# Side-chain replacements in a nanobody against L-rhamnose mutarotase

The nanobody covered a largely helical patch of L-rhamnose mutarotase from an Acidobacteriota bacterium, where glutamates and arginines lie among exposed hydrophobic side chains. All structures and binding effects described here were computed, not measured.

Target sequence: MRQAFILTIRPGMEERYRETHRAVWPELIVEASRAGIRNHSSFVNGRTVFVYVEADNIDEANEKLMQVPIKLRWNKFMEDILEPGSTPLEEVFHMD

Starting nanobody: EVQLVESGGGLVQAGGSLRLSCVASGITISDDSLAWYRQPPGNERDWVATIFEDYLYYADSVKGRFTVSRDNAKNTLYLQMNSLEPEDTATYYCWDKDNKIWGQGTLVTVSS

Predicted starting complex, target first:
């Protein structure tokens, strides 16, 4: 399963977003893997972030991940960098 | 006055074991996210292990051989290192993410 969405970086936080994502907390990466997340990519243009993720079951993976304290702490850490909310994207083409 | 002090490093033969300690002073580390990092000679500092609450995390290269633990009564973080290999040779640092403090490091040398 694939999921894509847009996040928005707060004005002036573009470099902070890049800095935090060059050194994503290793323990968070471990928990994402345990939850079944694979192929997580974040692409940036200006204040726009395009996120792409894969998992066998996206909803189950997200539910598991939101139950672990390190993810909640990461989300809190990101509140000063990202505007709240996300814009879901529709998949209109896929090629294996 | 706030510091983290590592100890327990030294020279050990491949297949051997060492236990590192990181004693905190001037702060209480019981609720912090605590980690071990290592810097091999001439290389960048690499993540080794993290303890946060009751959760333990390990880099793939050390999983099954190293164990991170904490003794809150002694304000101390530990790293038990078993089945040591020459590639484990590095200076080992403790890191407190909440207080953003590094220890001074302790050298571990694993000979073949």
């Amino acid at each position: 399963m694939r999921q894509a969405f847009i996040l928005t970086i707060r004005p002036g936080m573009e470099e902070r977003y890049r800095e935090t994502h060059r050194a994503v907390w290793p323990e968070l990466i471990v928990e994402a893997s345990r939850a079944g997340i694979r192929n997580h990519s974040s692409f940036v243009n200006g204040r726009t972030v395009f996120v792409y993720v894969e998992a066998d079951n996206i909803d189950e993976a997200n539910e598991k991940l939101m139950q672990v304290p390190i993810k909640l702490r990461w989300n809190k850490f990101m509140e000063d960098i990202l505007e709240p909310g996300s814009t879901p994207l529709e998949e209109v083409f896929h090629m294996d | 006055e706030v510091q983290l002090v590592e100890s327990g490093g030294g020279l050990v033969q491949a297949g051997g074991s060492l236990r590192l300690s990181c004693v905190a002073s001037g702060i209480t580390i019981s609720d912090d996210s605590l980690a071990w990092y290592r810097q091999p000679p001439g290389n960048e500092r690499d993540w080794v292990a993290t303890i946060f609450e009751d959760y333990l995390y390990y880099a793939d290269s050390v999983k099954g051989r190293f164990t991170v633990s904490r003794d809150n009564a002694k304000n101390t973080l530990y790293l038990q290192m078993n089945s040591l290999e020459p590639e484990d040779t590095a200076t080992y640092y403790c890191w407190d993410k909440d207080n953003k403090i590094w220890g001074q490091g302790t050298l571990v040398t694993v000979s073949s």

Residues were numbered sequentially along each chain, without an antibody scheme. The patch spanned two target segments, Trp25 to Arg34 and Gln67 to Arg73. Each variant was made from and compared with the working design, the best obtained up to that point.

## The CDR loops and the two target helices

With Y57V+D98Y, predicted binding weakened sharply. Binder Tyr57 in CDR2 had rested against target Glu27, Val30, Glu31 and Arg34, hydrogen-bonding to Glu31, while Asp98 in CDR3 had paired with target Arg73. The variant could not be placed reliably, and the replacements could not be judged separately.

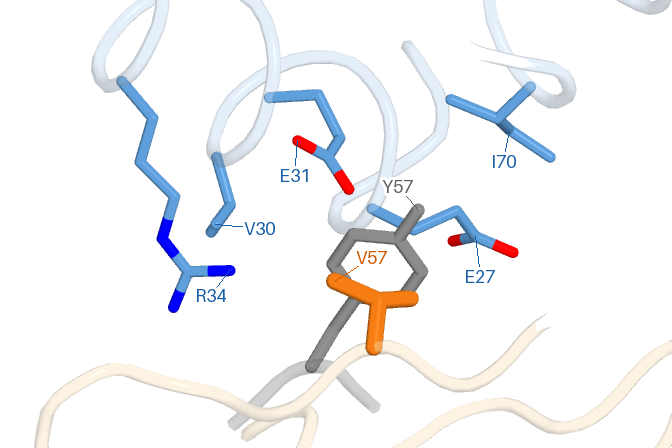
Y57V near target Glu27, Val30, Glu31 and Arg34, with the old side chain gray, the new one orange and target residues blue. Here and below, any dashes link polar atoms that lie close in one sampled model; the description keeps to bonds found in a majority of the models.

Introducing S33D+F52M raised the predicted affinity, and this variant became the working design. In CDR1, Ser33 had only grazed the target, whereas Asp33 formed a salt bridge with target Arg73. Met52 in CDR2 retained the phenylalanine's contacts with target Pro69, Ile70 and Arg73. Better charge pairing may have helped, but the pose also shifted: binder Thr50 gained a hydrogen bond to target Glu27, and binder Glu53 a salt bridge to target Arg73.

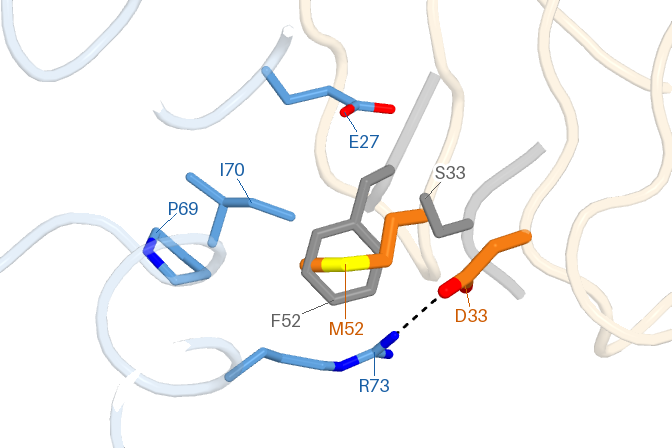
S33D+F52M beside target Glu27, Pro69, Ile70 and Arg73.

T50F+Y57D was predicted to make the nanobody bind far worse. Both replacements removed CDR2 hydrogen bonds, from Thr50 to target Glu27 and from Tyr57 to the backbone of target Ile70. No dependable pose emerged; crowding by phenylalanine and repulsion between aspartate and the target's glutamates were both plausible.

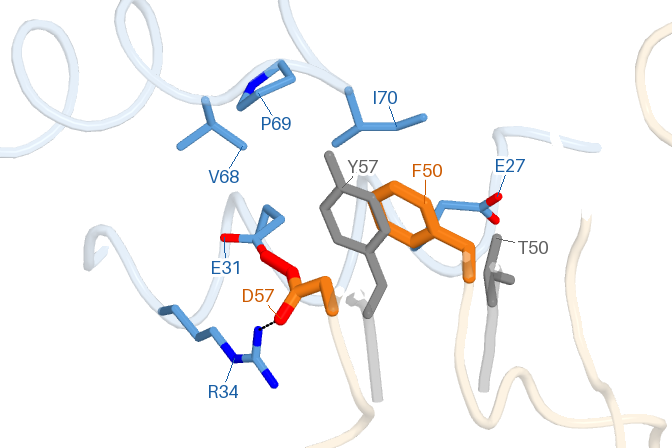
T50F+Y57D with target Glu27, Glu31, Arg34 and Ile70.

M52F+K97R made for a better predicted binder and was carried forward. The restored Phe52 touched the same target residues as methionine. In CDR3, Arg97 kept the lysine's salt bridge to target Glu27 and also lay against target Trp25, an arrangement suited to its flat guanidinium group. Binder Asp98 replaced Glu53 as a partner of target Arg73.

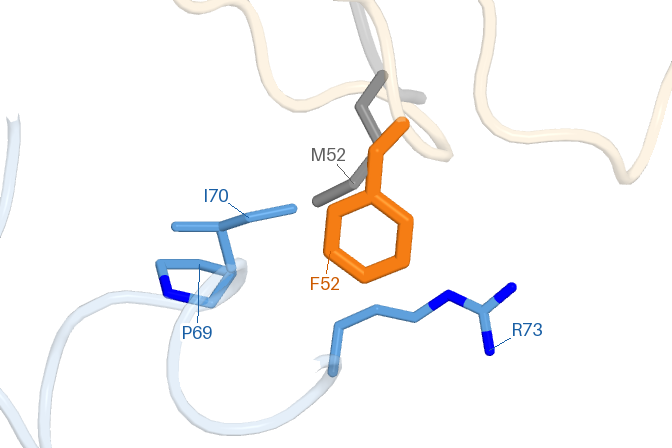
M52F against target Pro69, Ile70 and Arg73.

## Around target Pro69 and Arg73

Here D33Y+F52W greatly lowered computed binding. Binder position 33 exchanged its salt bridge with target Arg73 for a hydrogen bond to target Glu27, and binder Trp52 reached target Trp25 instead of Pro69. Both CDR3 salt bridges disappeared, suggesting that the larger rings disturbed neighboring charge pairs.

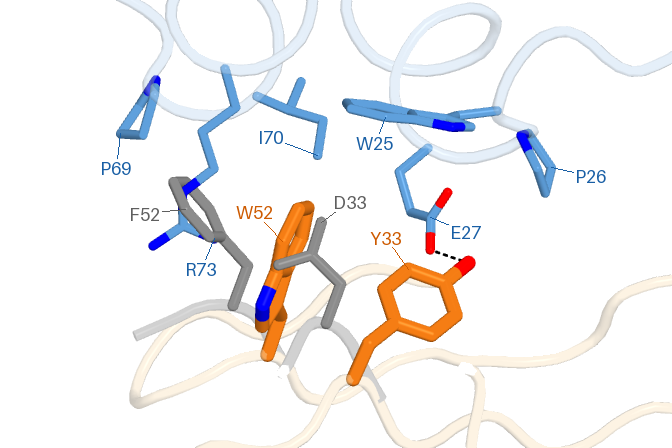
D33Y+F52W among target Trp25, Glu27, Pro69 and Arg73.

With F52W+Y55M, modelled binding weakened. Both CDR2 positions kept their partners, with Met55 touching target Pro69 as tyrosine had. Nearby, binder Thr50 lost its hydrogen bond to target Glu27, and binder Asp33 approached that like charge, so the cost may have been indirect.

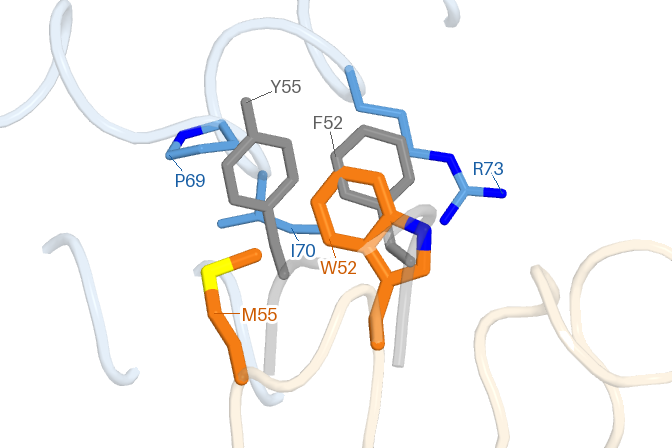
F52W+Y55M beside target Pro69, Ile70 and Arg73.

Introducing L56T+D98G left the predicted affinity about the same, and the working design was retained. Binder position 56 made no persistent contact before or after. Gly98 gave up the salt bridge to target Arg73, which suggested that this pair contributed little.

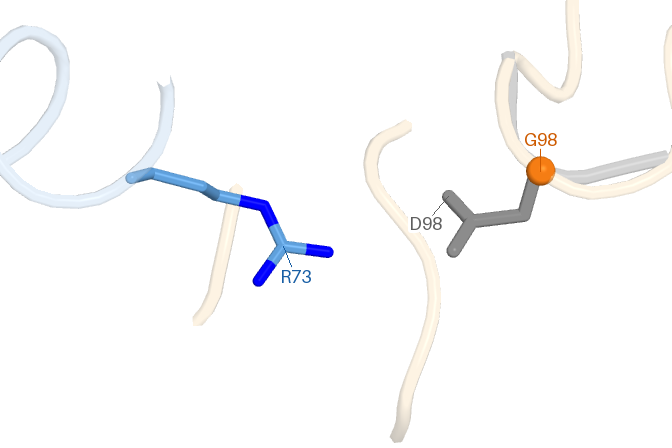
D98G next to target Arg73.

## Target Glu27, Glu31 and the flanking surface

T50K+R97W was predicted to make binding far worse. The replacements removed the binder's hydrogen bond and salt bridge to target Glu27, and no reliable complex was obtained. Although lysine complements glutamate in charge, it may have been too long for position 50.

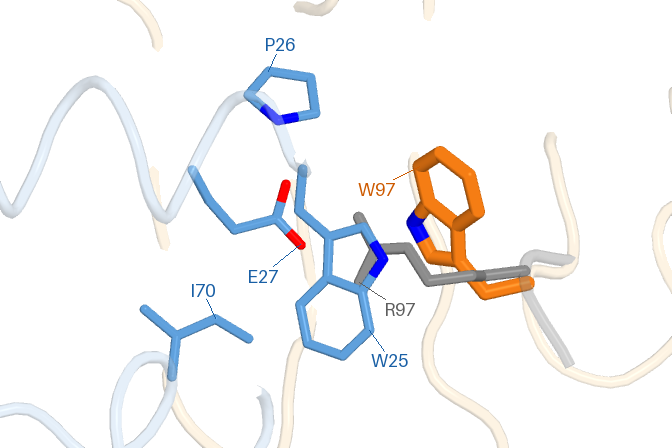
R97W, laid onto the earlier design's pose, with target Trp25, Pro26, Glu27 and Ile70.

Y57R+Y58V made for a much poorer predicted binder. Binder Arg57 formed a salt bridge with target Glu31, but sat near the positive target Arg34 and lost the tyrosine's contacts with target Glu27 and Ile70. The backbone hydrogen bond from binder position 58 to target Arg34 also vanished. The new charge pair apparently could not offset these costs.

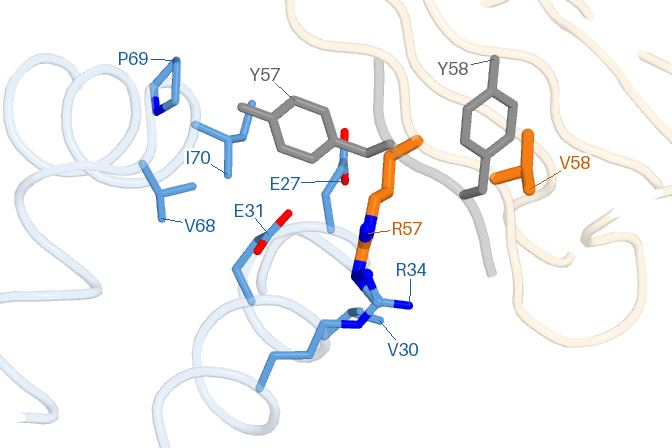
Y57R+Y58V near target Glu27, Glu31, Arg34 and Ile70.

Here T28D+Y55L lowered computed binding steeply. Position 28 in CDR1 had no lasting contact in either form, and binder Leu55 still touched target Pro69. The contacts did not explain the loss.

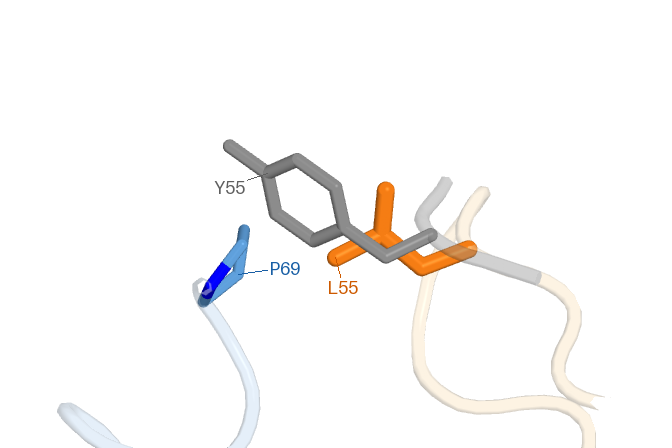
Y55L against target Pro69.

With Y58R+R97N, predicted binding fell substantially. Binder Arg58 preserved the backbone hydrogen bond to target Arg34, but Asn97 engaged neither Trp25 nor Glu27 of the target, and the pose moved. A short, neutral amide probably lacked the reach and charge for this site.

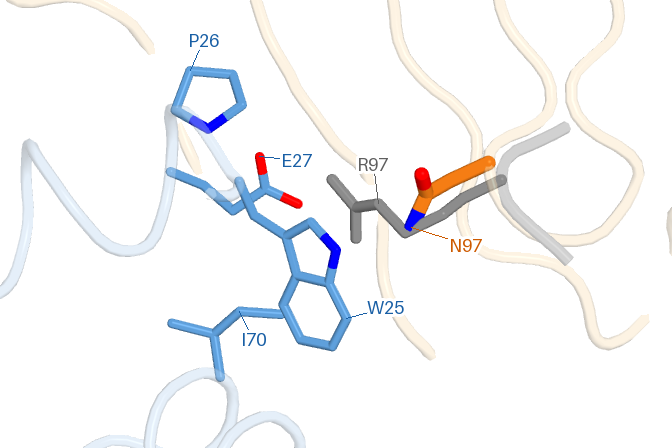
R97N with target Trp25, Pro26, Glu27 and Ile70.

Introducing Y55W+R97H greatly reduced the expected affinity. It enlarged the binder ring beside target Pro69 and replaced the arginine paired with target Glu27 by a mostly uncharged histidine. Either could have mattered, but the pose was too uncertain to show new contacts.

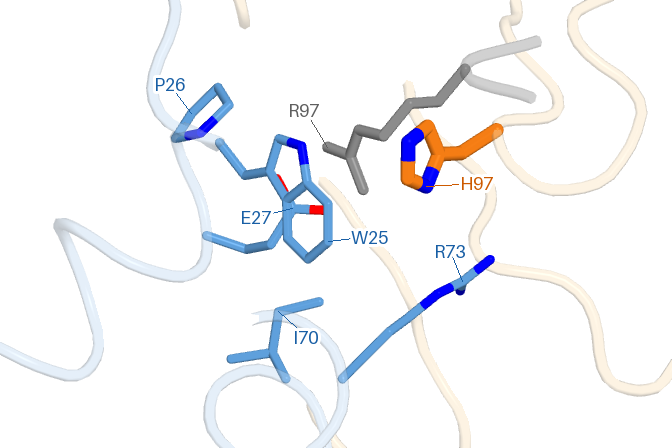
R97H near target Trp25, Glu27, Ile70 and Arg73.

T50L+Y57K made the nanobody bind far worse in the prediction, and its placement was unresolved. Leucine lacked the hydroxyl that had bonded to target Glu27, and lysine lacked the broad ring that had lain across target Glu27, Glu31 and Ile70.

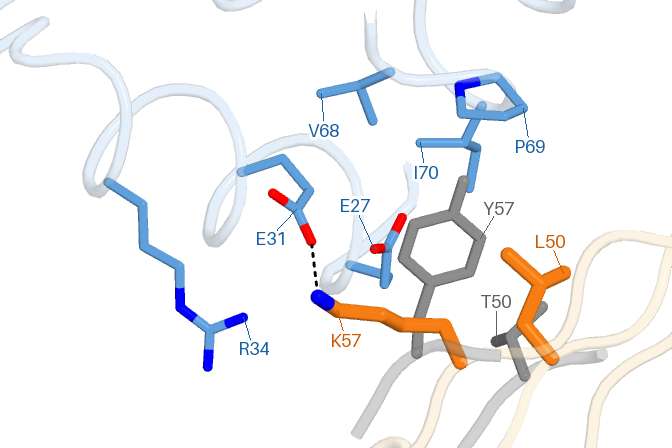
T50L+Y57K beside target Glu27, Glu31, Arg34 and Ile70.

Y57F+R97Q made for a much weaker modelled binder, without a trustworthy pose. Binder Phe57 kept the ring but not its hydroxyl, and Gln97 could not form a salt bridge with target Glu27. Because both changed together, the value of the hydroxyl remained unknown.

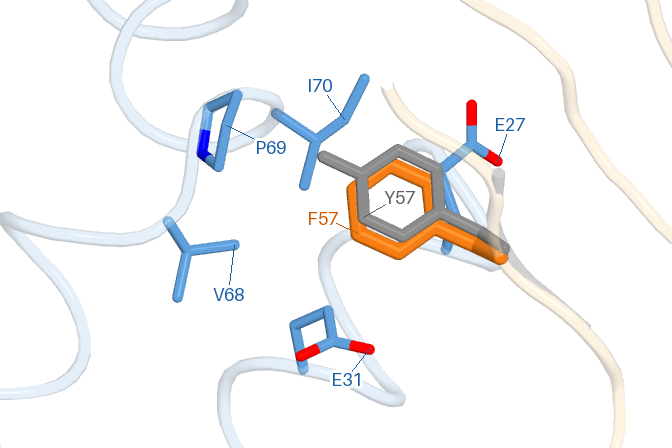
Y57F, laid onto the earlier design's pose, with target Glu27, Glu31 and Ile70.

## Between target Glu27 and Arg73

Here D33P+D98L lowered predicted binding. Both binder salt bridges to target Arg73 gave way to nonpolar contacts, Pro33 with target Ile70 and Leu98 with target Trp25 and Arg73. Since removing Asp98 had been tolerated earlier, the cost may have come from losing both acids or from the new side chains themselves.

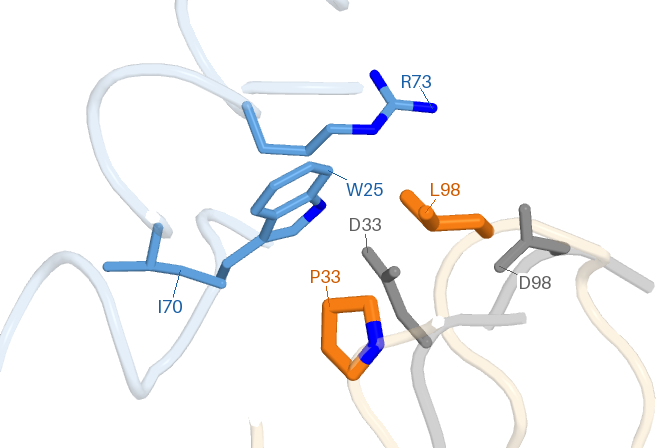
D33P+D98L among target Trp25, Ile70 and Arg73.

With T50S+F52L, predicted binding improved, and both replacements were kept. Binder Ser50 preserved the hydrogen bond to target Glu27, and Leu52 still covered target Pro69, Ile70 and Arg73. Binder Asp31 gained a backbone hydrogen bond to target Arg73, and binder Glu53 met target Pro69. The smaller side chains may have eased the fit, even though binder Asp33 lost its salt bridge and lay near target Glu27.

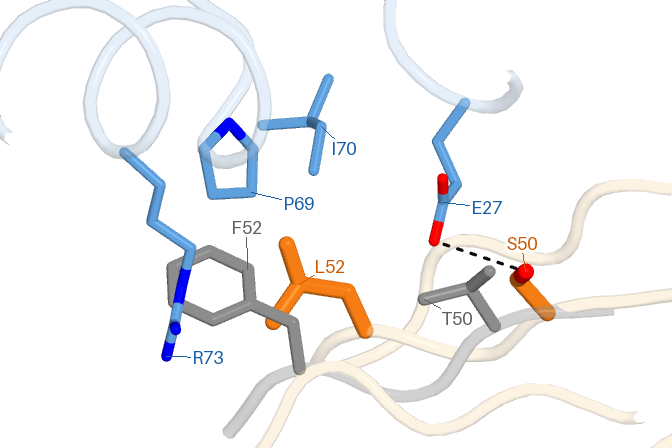
T50S+F52L with target Glu27, Pro69, Ile70 and Arg73.

## The interface as a whole

This last variant was the best overall. It carried S33D+T50S+F52L+K97R relative to the start and was predicted to bind far better, with a confidently modelled interface.

Final nanobody: EVQLVESGGGLVQAGGSLRLSCVASGITISDDDLAWYRQPPGNERDWVASILEDYLYYADSVKGRFTVSRDNAKNTLYLQMNSLEPEDTATYYCWDRDNKIWGQGTLVTVSS

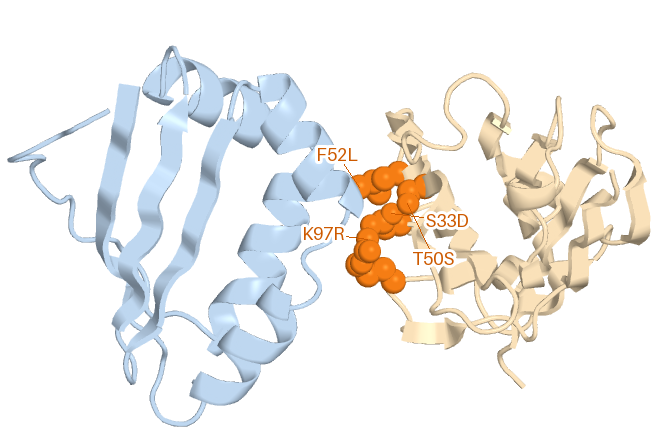
The final complex, with the target pale blue, the binder pale orange and side chains differing from the start as orange spheres.

Because replacements came in pairs, preferences at single positions remained inferences. Facing target Glu27, the predictions favored a small hydroxyl side chain at binder position 50 and arginine at 97, which also reached target Trp25. They favored binder Tyr57 across target Glu27 to Arg34, binder Tyr55 beside target Pro69, and a moderately sized hydrophobic residue such as leucine at binder position 52. Framework Trp47 covered target Pro26 and Val30 but was never varied. Acidic binder residues near target Arg73 appeared useful, although neither the Asp33 nor the Asp98 salt bridge seemed essential. The predictions disfavored binder variants with a bulky residue at 50, tryptophan at 52, a neutral residue at 97, or the loss of tyrosine at 55 or 57.